User: The target is a DUF3757 domain-containing protein from Pseudomonas; the stretch used here may be one domain of a longer protein. The binder is a 72-residue minibinder.
Target sequence: MFKTITASAVLFSVLCSSVFADTAECPATASIKQQQESMGYSYTAPGPGGSVWKGENPQAQAGDLATFKFTAAAYRAKSSQGNTDVVSCDFEGTAQDAFARMTLYSFKDWKAAQGSKWQEQAPKPDEVAYCNATKQAECVFDYSALVK
Starting binder sequence: MSEILKELRAMLEELKAKGDEATEEEYEAFMDKLDELYKEKGWAPMGGVLTPKMKEKMLVFVEKLIQKVEAQ

Modelled complex:
């Protein structure tokens, strides 16, 4: 009766898949803070593990933040800036230049969450994955570590 | 003013001329060049990605930005 041992190996593989440690999404719109700069405004929001989402809009105005809505997320494995595994989160306001792209780098082993609206579930290293949605919870992703 | 600004302007004009024929790779290179300017200015970079919805908006945004930076 050797068939029963084979079934145990299959179950073991499934358990390994479910150990993927962390999930994340773009910051809540209400958590975004705006700081005046010499040119326009910068934006910050709390990120996973004490990290900080950051964005800059040299053409922004003080009133823009109150009008922001989440519109999209994107993931890119490669960057010309020497940083990799960037997630970007787009927020658009009602004024013409009311916009913030908030970024975090180094999401190791990024993967689109099951049931999310990510258009590419596991893109090749030189491809961009997009998530066009109106709620951050529609663009949830998994990652193993947020590494410097 | 700077070499980064000159290169960004050249890329902007190329993308405007190509319109719908511009490739995803060309837009990514454009956004990476914008991040070089952001880094030079001490601004938090945008990550070098561009969603399809944002393409037209970013061309207008960068055109205004170049003018504003040049005016300093």
């Amino acid at each position: 009766m050797f068939k029963t041992i084979t079934a145990s190996a299959v179950l073991f593989s499934v358990l390994c898949s479910s150990v993927f440690a962390d999930t994340a999404e773009c910051p809540a719109t209400a958590s975004i803070k705006q700081q005046q700069e010499s040119m326009g405004y910068s934006y910050t929001a709390p990120g996973p593990g004490g990290s900080v989402w950051k964005g800059e809009n040299p053409q922004a105005q003080a009133g823009d933040l109150a009008t922001f809505k989440f519109t999209a997320a994107a993931y890119r494995a490669k960057s010309s800036q020497g940083n990799t595994d960037v997630v970007s989160c787009d927020f658009e306001g009602t004024a013409q230049d009311a916009f913030a792209r908030m970024t975090l780098y180094s999401f190791k082993d990024w993967k689109a969450a099951q049931g999310s609206k990510w258009q590419e579930q596991a893109p090749k290293p030189d491809e961009v994955a997009y998530c066009n949605a109106t709620k951050q919870a529609e663009c949830v992703f998994d990652y193993s570590a947020l590494v410097k | 003013m700077s070499e980064i600004l000159k290169e960004l302007r050249a890329m902007l004009e190329e993308l405007k001329a190509k319109g719908d024929e511009a490739t995803e790779e060309e837009y990514e290179a454009f956004m990476d060049k914008l991040d070089e300017l952001y880094k030079e200015k001490g601004w938090a970079p945008m990550g070098g990605v561009l969603t399809p919805k944002m393409k037209e908006k970013m061309l207008v945004f960068v055109e205004k930005l170049i003018q504003k930076v040049e005016a300093q």
What does the binding site look like, and how does the starting design sit on it?

Reply: The site is a face of β-strands with loops along its edge. It mixes greasy and aromatic residues (Met39, Pro58, Phe99, Tyr105, Val128, Tyr130) with charged ones (Arg76, Arg101, Glu92, Asp97). The binder covers it with its second helix, its third helix and the loop between them. In the starting model, binder Trp43 lies against target Met39, Glu56 and Pro58, while binder lysines on helix 3 pair with target Glu92 and Asp97. Structures and binding effects alike are computed, not measured, and may be mistaken. Each mutant is compared with the incumbent, the best design so far.

User: Start on helix 2. What does asparagine in place of Asp32 do?

Reply: That edit leaves predicted binding about level, so the incumbent stays. Asp32 forms a salt bridge with target Arg76 and rests on Ser80. Asparagine has no charge to offer the arginine, and only grazes Arg76 and Gln81. Since the ranking hardly moves, the salt bridge probably contributes little here.

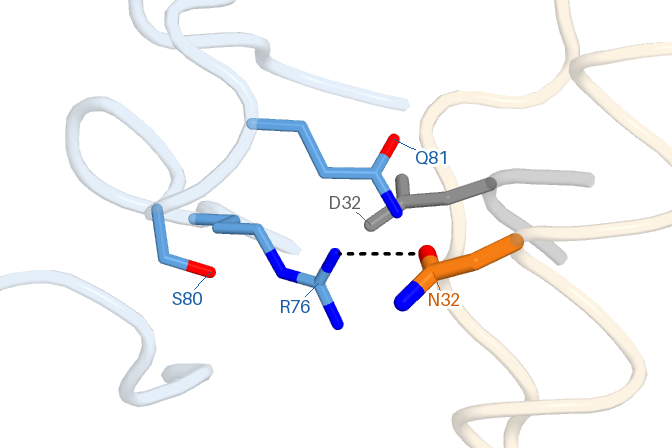
Asparagine in place of Asp32, with the old side chain in gray, the new one in orange and target residues Arg76, Ser80 and Gln81 in blue. Each close-up shows one of several predicted models, with close polar atoms joined by dashes; the text counts only contacts that most of the models share.

User: Now the loop. How does serine in place of Pro45 fare?

Reply: Serine in place of Pro45 is a poorer predicted binder, and the incumbent is kept. The proline lies against target Tyr105, and its backbone hydrogen-bonds to Thr103. Serine, smaller and more polar, only brushes Gln81 and Thr103. Proline is also the stiffer residue, so the loop may hold its shape less well without it; that is an inference.

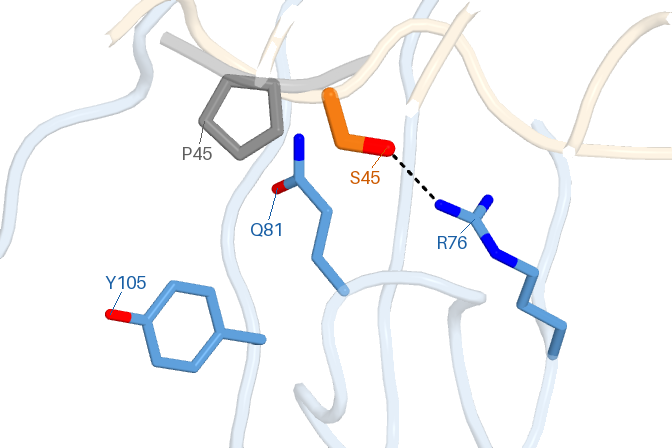
Serine in place of Pro45, near target residues Arg76, Gln81 and Tyr105.

User: What about arginine in place of Lys39, back on helix 2?

Reply: This edit makes no real difference to predicted affinity, and the incumbent carries on. Lys39 scarcely reaches target Gln81, and arginine makes no steady contact at all. Swapping one positive side chain for another at the rim plausibly changes little. Pro45 loses its packing against Tyr105 in this model, yet the ranking holds.

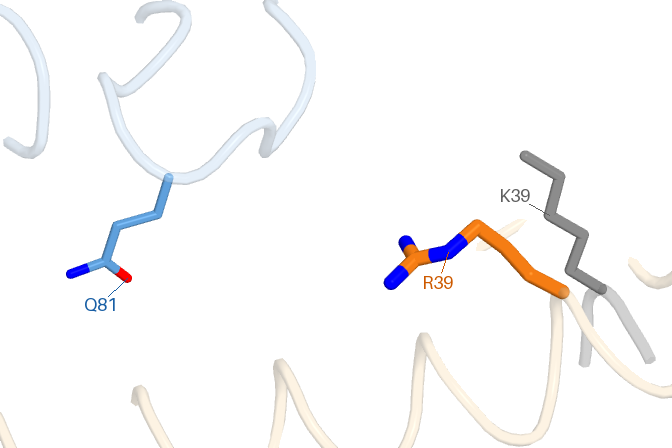
Arginine in place of Lys39, near target residue Gln81.

User: On helix 3, what happens with arginine in place of Leu65?

Reply: A large predicted loss: this mutant falls far behind the incumbent, which stays. Leu65 packs against target Pro58. With arginine, the prediction doesn't settle on a trustworthy placement, so no new contacts can be read. The likely problem is a charged side chain where a greasy one had met a proline.

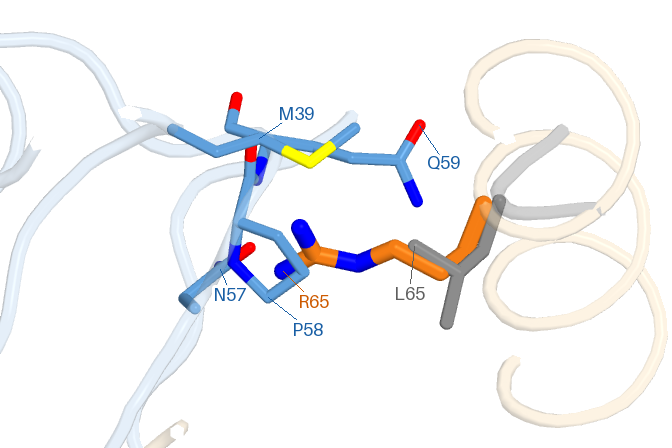
Arginine in place of Leu65, laid onto the earlier design's pose, near target residues Met39, Asn57, Pro58 and Gln59.

User: And glutamine in place of Asp35?

Reply: The mutant is a poorer predicted binder, so the edit is dropped. Asp35, on helix 2, packs against target Gln81, whereas glutamine just skims it. Elsewhere, Ala44 gains a backbone hydrogen bond to Glu56, which evidently doesn't compensate. The two side chains differ in charge as well as length, and losing the negative charge may be what hurts, though no contact shows a partner for it.

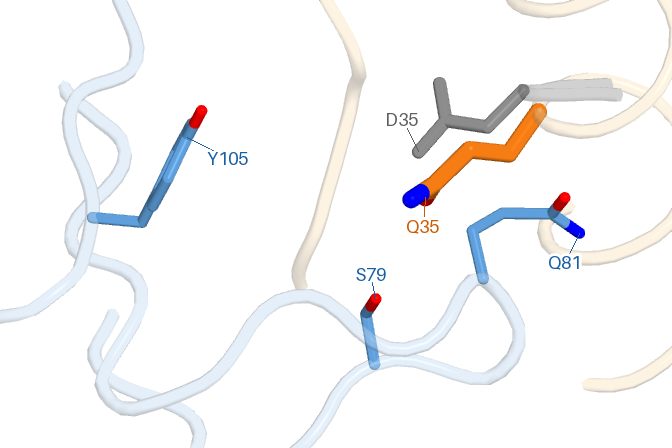
Glutamine in place of Asp35, near target residues Ser79, Gln81 and Tyr105.

User: Back to position 65. Does tryptophan in place of Leu65 change anything?

Reply: Overall, no: it ranks about even with the incumbent, which remains. Tryptophan keeps the packing on target Pro58 and adds Met39, as a large aromatic side chain can. Other contacts shift both ways. Tyr38 gains a hydrogen bond to the backbone of Glu56, for instance, while Trp43 gives up Met39 and Phe61 loses its backbone hydrogen bond to Gln59. The gains and losses may roughly cancel.

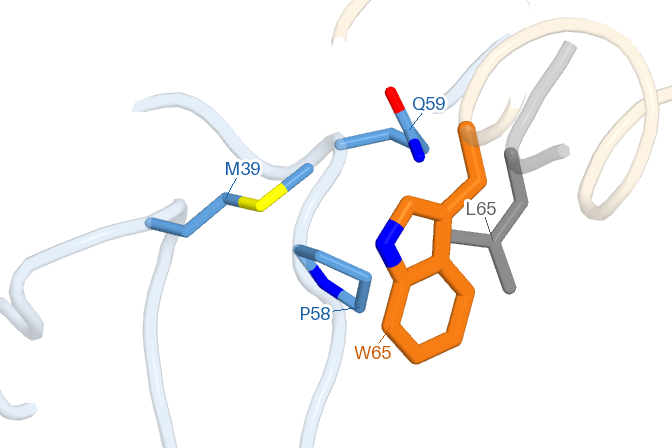
Tryptophan in place of Leu65, near target residues Met39, Pro58 and Gln59.

User: Next along helix 3, what does aspartate in place of Lys68 do?

Reply: It is expected to reduce affinity, and the incumbent stands. Lys68 packs against target Met39, and its side chain hydrogen-bonds to the backbone of Pro58. Aspartate is shorter and oppositely charged; it loses that bond and merely touches Met39. New packing by Lys57 on Phe99 and Lys64 on Gln59 doesn't rescue the mutant. Reach and charge change together here, so either could be responsible.

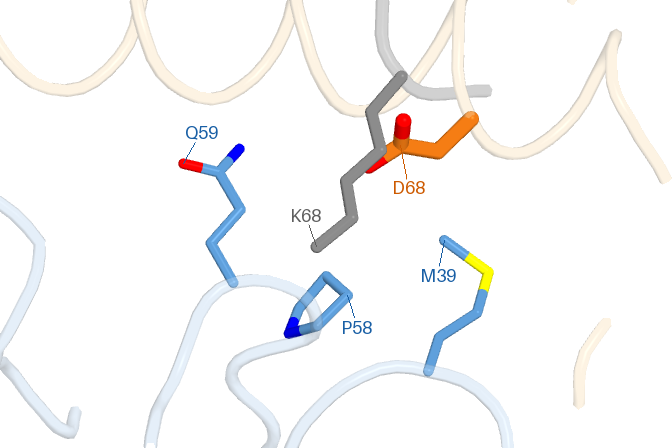
Aspartate in place of Lys68, near target residues Met39, Pro58 and Gln59.

User: Pro45 again: how does valine do in its place?

Reply: Valine in place of Pro45 brings a predicted loss, and the incumbent is retained. The proline's packing on target Tyr105 and its backbone bond to Thr103 both go, leaving light touches on Asn83 and Thr103. Val49 also loses its backbone hydrogen bond to Arg101. Valine is greasy, unlike serine, so polarity alone can't explain both results. The loss of proline's stiffness fits the two.

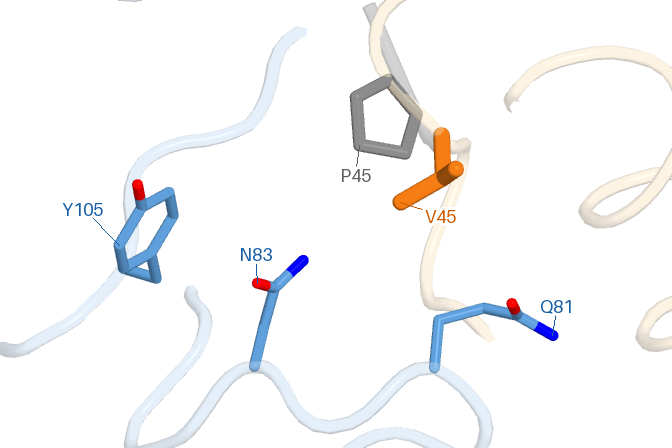
Valine in place of Pro45, near target residues Gln81, Asn83 and Tyr105.

User: At the binder's last residue, what about arginine in place of Gln72?

Reply: This mutant is a better predicted binder and becomes the new incumbent. The contacts don't clearly say why. Both glutamine and arginine pack against target Met39. Elsewhere, Ala44 gains a backbone hydrogen bond to Glu56, and Leu65 and Lys68 now pack on Gln59. Against that, Pro45 leaves Tyr105, Val49 leaves Ala74 and Phe61 leaves Pro58.

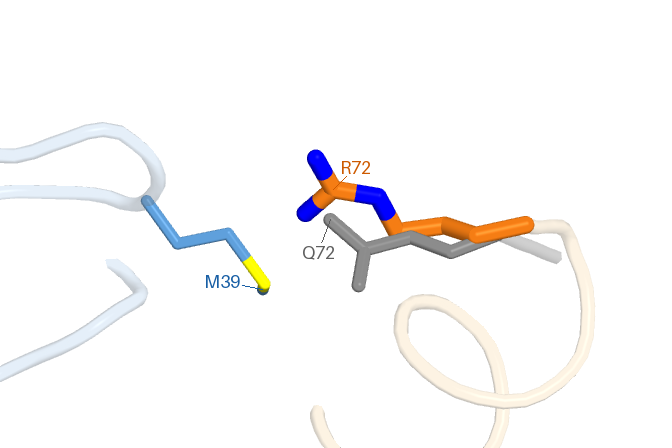
Arginine in place of Gln72, near target residue Met39.

User: With Arg72 in place, what does methionine do in place of Leu65?

Reply: It is a poorer predicted binder than the incumbent, which stays. That is not obvious from position 65 itself: methionine keeps the packing on target Pro58 and Gln59, and its backbone adds a hydrogen bond to Gln59. The losses lie elsewhere, including Ala44's backbone bond to Glu56 and Lys53's salt bridge with Glu92. Whether they cause the drop is uncertain.

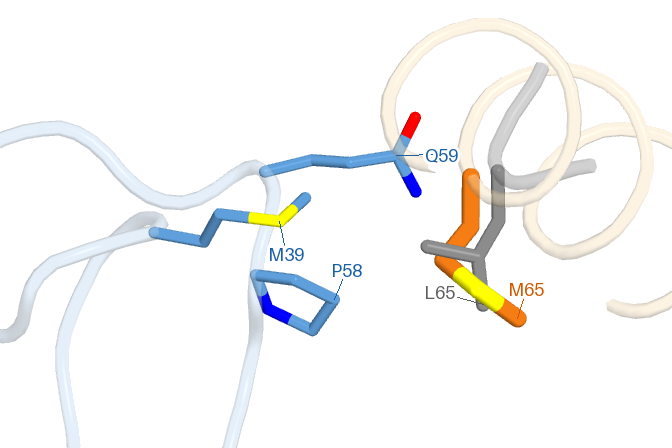
Methionine in place of Leu65, near target residues Met39, Pro58 and Gln59.

User: And arginine in place of Lys55, also on helix 3?

Reply: Predicted affinity is essentially unchanged, and the incumbent keeps its place. Neither lysine nor arginine makes a steady contact with the target, and both are positively charged, so a flat result is unsurprising. Pro52 does lose its packing on target Tyr130 in this model, without a visible cost.

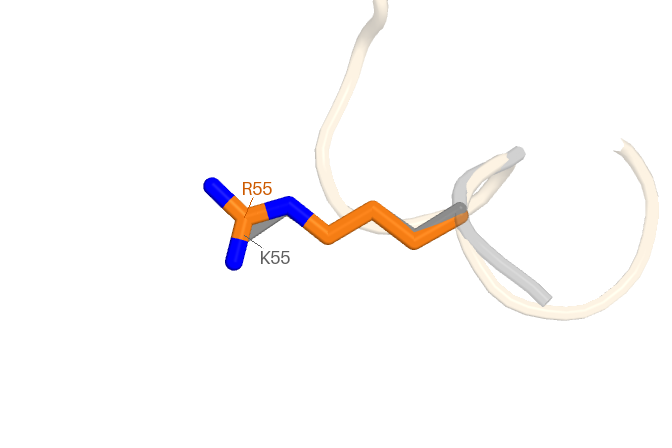
Arginine in place of Lys55, with no target residue close enough to be drawn.

User: Position 35 once more: what about isoleucine in place of Asp35?

Reply: This one is a large predicted loss, so Asp35 remains. In the incumbent it has no steady contact with the target, and neither does isoleucine. The damage appears at a distance: Asp32 loses its salt bridge with Arg76, Met46 its packing on Phe99, and Gly48 its backbone hydrogen bond to Arg76. Like glutamine, isoleucine removes the negative charge, which may be the common fault.

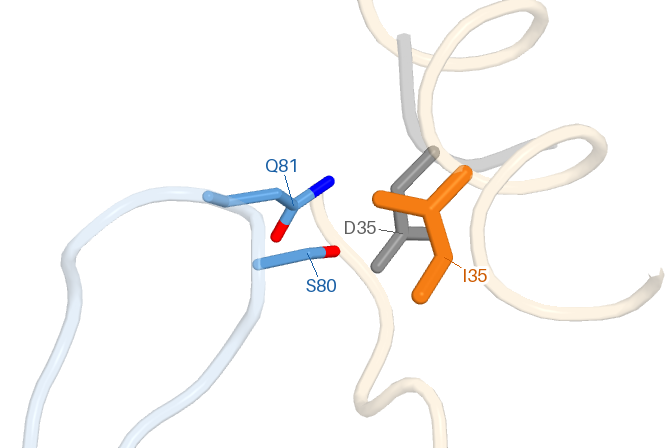
Isoleucine in place of Asp35, near target residues Ser80 and Gln81.

User: Further up helix 2, how does methionine in place of Glu28 compare?

Reply: The edit gives a predicted gain, and the mutant is the new incumbent. Glu28 only lightly touches target Arg76, Asp126, Val128 and Tyr130. Methionine packs firmly on Arg76 and Val128. A greasy side chain plausibly suits Val128 better than a charged one, and it no longer sets a negative charge near Asp126.

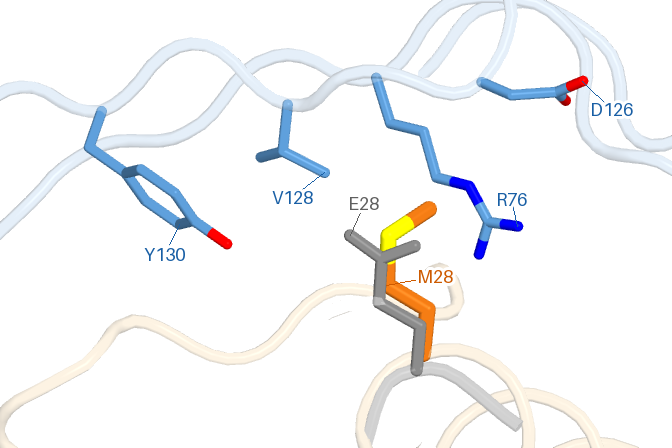
Methionine in place of Glu28, near target residues Arg76, Asp126, Val128 and Tyr130.

User: What does tyrosine in place of Phe61 do on helix 3?

Reply: Its predicted binding is on a par with the incumbent's, so Phe61 stays. Phenylalanine packs on target Asn57 and Gln59, with a backbone hydrogen bond to Gln59. Tyrosine keeps all of that, adds a hydrogen bond to Asn57 and also packs on Asp97 and Phe99. Meanwhile Lys53 loses its hydrogen bond to the backbone of Thr71, which may offset the gain.

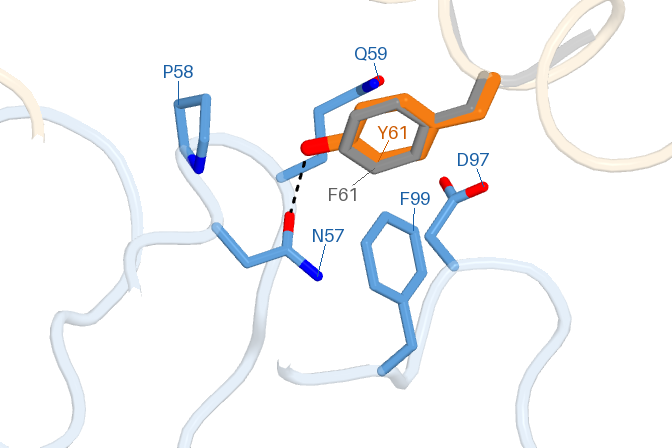
Tyrosine in place of Phe61, near target residues Asn57, Pro58, Gln59, Asp97 and Phe99.

User: And asparagine in place of Trp43, in the loop?

Reply: Asparagine there is expected to reduce affinity greatly; the incumbent is unchanged. Trp43 packs on target Met39, Glu56 and Pro58. With asparagine the model gives no reliable arrangement of the complex, so its contacts can't be compared. A small polar side chain can't replace the broad aromatic surface, which is the probable reason.

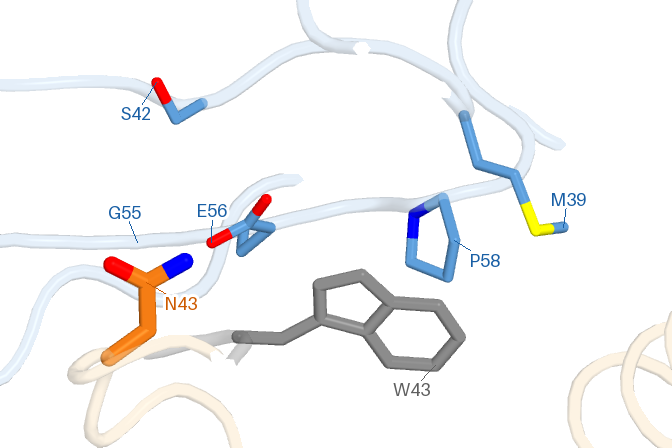
Asparagine in place of Trp43, laid onto the earlier design's pose, near target residues Met39, Ser42, Gly55, Glu56 and Pro58.

User: Where helix 3 begins, what about phenylalanine in place of Pro52?

Reply: The mutant is a far poorer predicted binder, and the proline is kept. Pro52 packs on target Tyr130; phenylalanine, though aromatic, finds no steady contact. Ala44's backbone bond to Glu56 and Leu65's packing on Gln59 disappear too. The bulkier side chain may simply not fit in the proline's place.

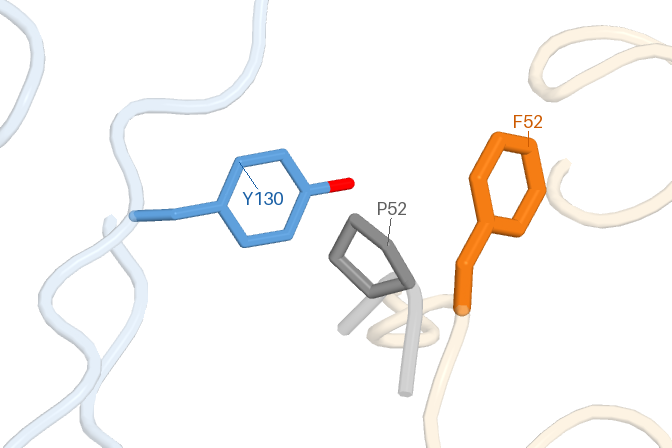
Phenylalanine in place of Pro52, near target residue Tyr130.

User: What does serine in place of Gly47 do in the loop?

Reply: A large predicted loss follows from this small edit, and the incumbent holds. Gly47's backbone hydrogen-bonds to target Tyr105. Serine loses that bond and packs on Val86 instead, while Lys53 loses its contacts with Thr71. Glycine has no side chain, so even serine's may be too much here.

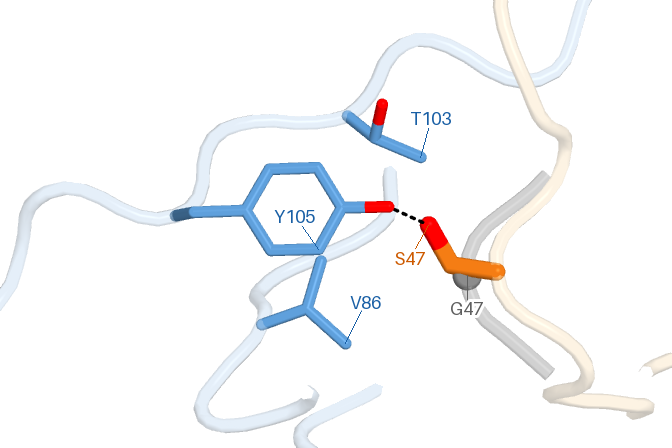
Serine in place of Gly47, near target residues Val86, Thr103 and Tyr105.

User: And isoleucine in place of Ala44?

Reply: Isoleucine is a better predicted binder and takes over as the incumbent. Alanine packs on target Gly55 alone; isoleucine spreads over Lys54, Gly55 and Glu56, and the backbone hydrogen bond to Glu56 survives. More greasy surface in contact is the likely benefit. The backbone bonds from Pro45 to Thr103 and from Gly47 to Tyr105 vanish, so neither seems essential.

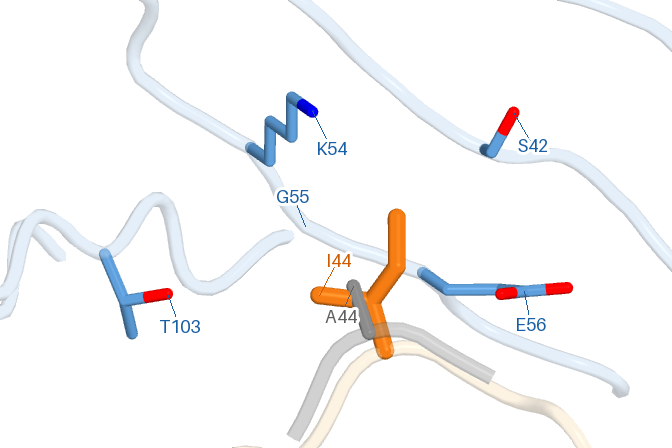
Isoleucine in place of Ala44, near target residues Ser42, Lys54, Gly55, Glu56 and Thr103.

User: On this newer background, does tyrosine in place of Phe61 behave differently?

Reply: No, it again ranks level with the incumbent, and Phe61 is retained. Tyrosine makes the same additions as before: the hydrogen bond to target Asn57 and packing on Asp97 and Phe99. This time no contact is lost elsewhere, so the earlier loss at Lys53 can't be the whole story. The extra polar contact appears to be worth little.

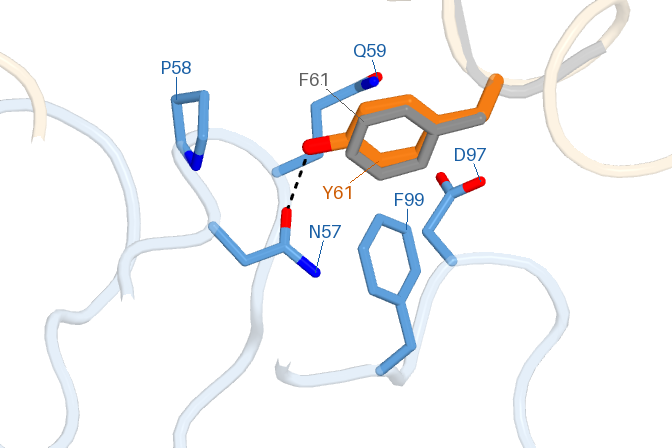
Tyrosine in place of Phe61 in the later design, near target residues Asn57, Pro58, Gln59, Asp97 and Phe99.

User: Which design ends up best, and how does it differ from the start?

Reply: The best is the mutant carrying isoleucine at 44, methionine at 28 and arginine at 72. It is a far better predicted binder than the starting design.
Final binder sequence: MSEILKELRAMLEELKAKGDEATEEEYMAFMDKLDELYKEKGWIPMGGVLTPKMKEKMLVFVEKLIQKVEAR

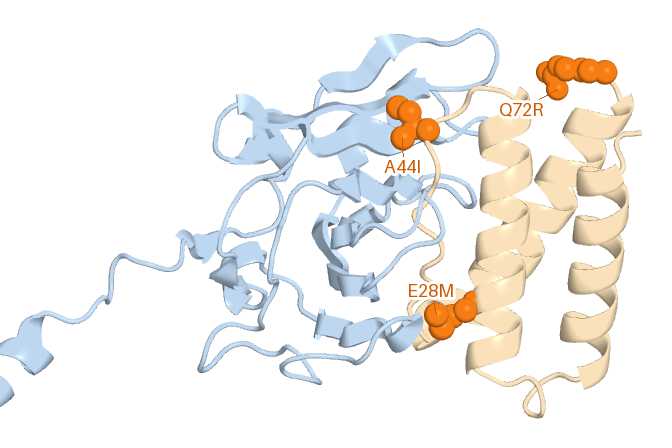
The whole final complex, with the target in pale blue, the binder in pale orange and the side chains that differ from the start as orange spheres.

User: So what does this target want from a binder?

Reply: The predictions favor a greasy, well-shaped loop flanked by two helices. Trp43 should stay broad and aromatic against Met39, Glu56 and Pro58; asparagine is heavily penalized. Position 44 rewards a larger greasy side chain over Lys54, Gly55 and Glu56. Keep Pro45, Gly47 and Pro52: every replacement tried there is predicted to hurt, probably through the loop's shape as much as through any single contact.

On helix 2, position 28 favors methionine over glutamate beside Val128. Asp35 is best left acidic, though its contacts don't explain why. Asp32 tolerates losing its charge, despite the salt bridge with Arg76.

On helix 3, position 65 wants a greasy side chain facing Pro58. Leucine and tryptophan do about equally well, methionine is poorer and arginine much poorer. Position 61 accepts phenylalanine or tyrosine. Position 68 favors lysine over aspartate, and at 72 arginine beats glutamine for reasons the contacts leave open. Lys57 and Lys64 pair with Glu92 and Asp97 in the final model, which makes chemical sense, but neither lysine was varied.

Above all, avoid putting charge at position 65, shrinking Trp43 or adding bulk at Gly47 and Pro52. Swaps at the rim, such as arginine for Lys39 or Lys55, are predicted to matter little.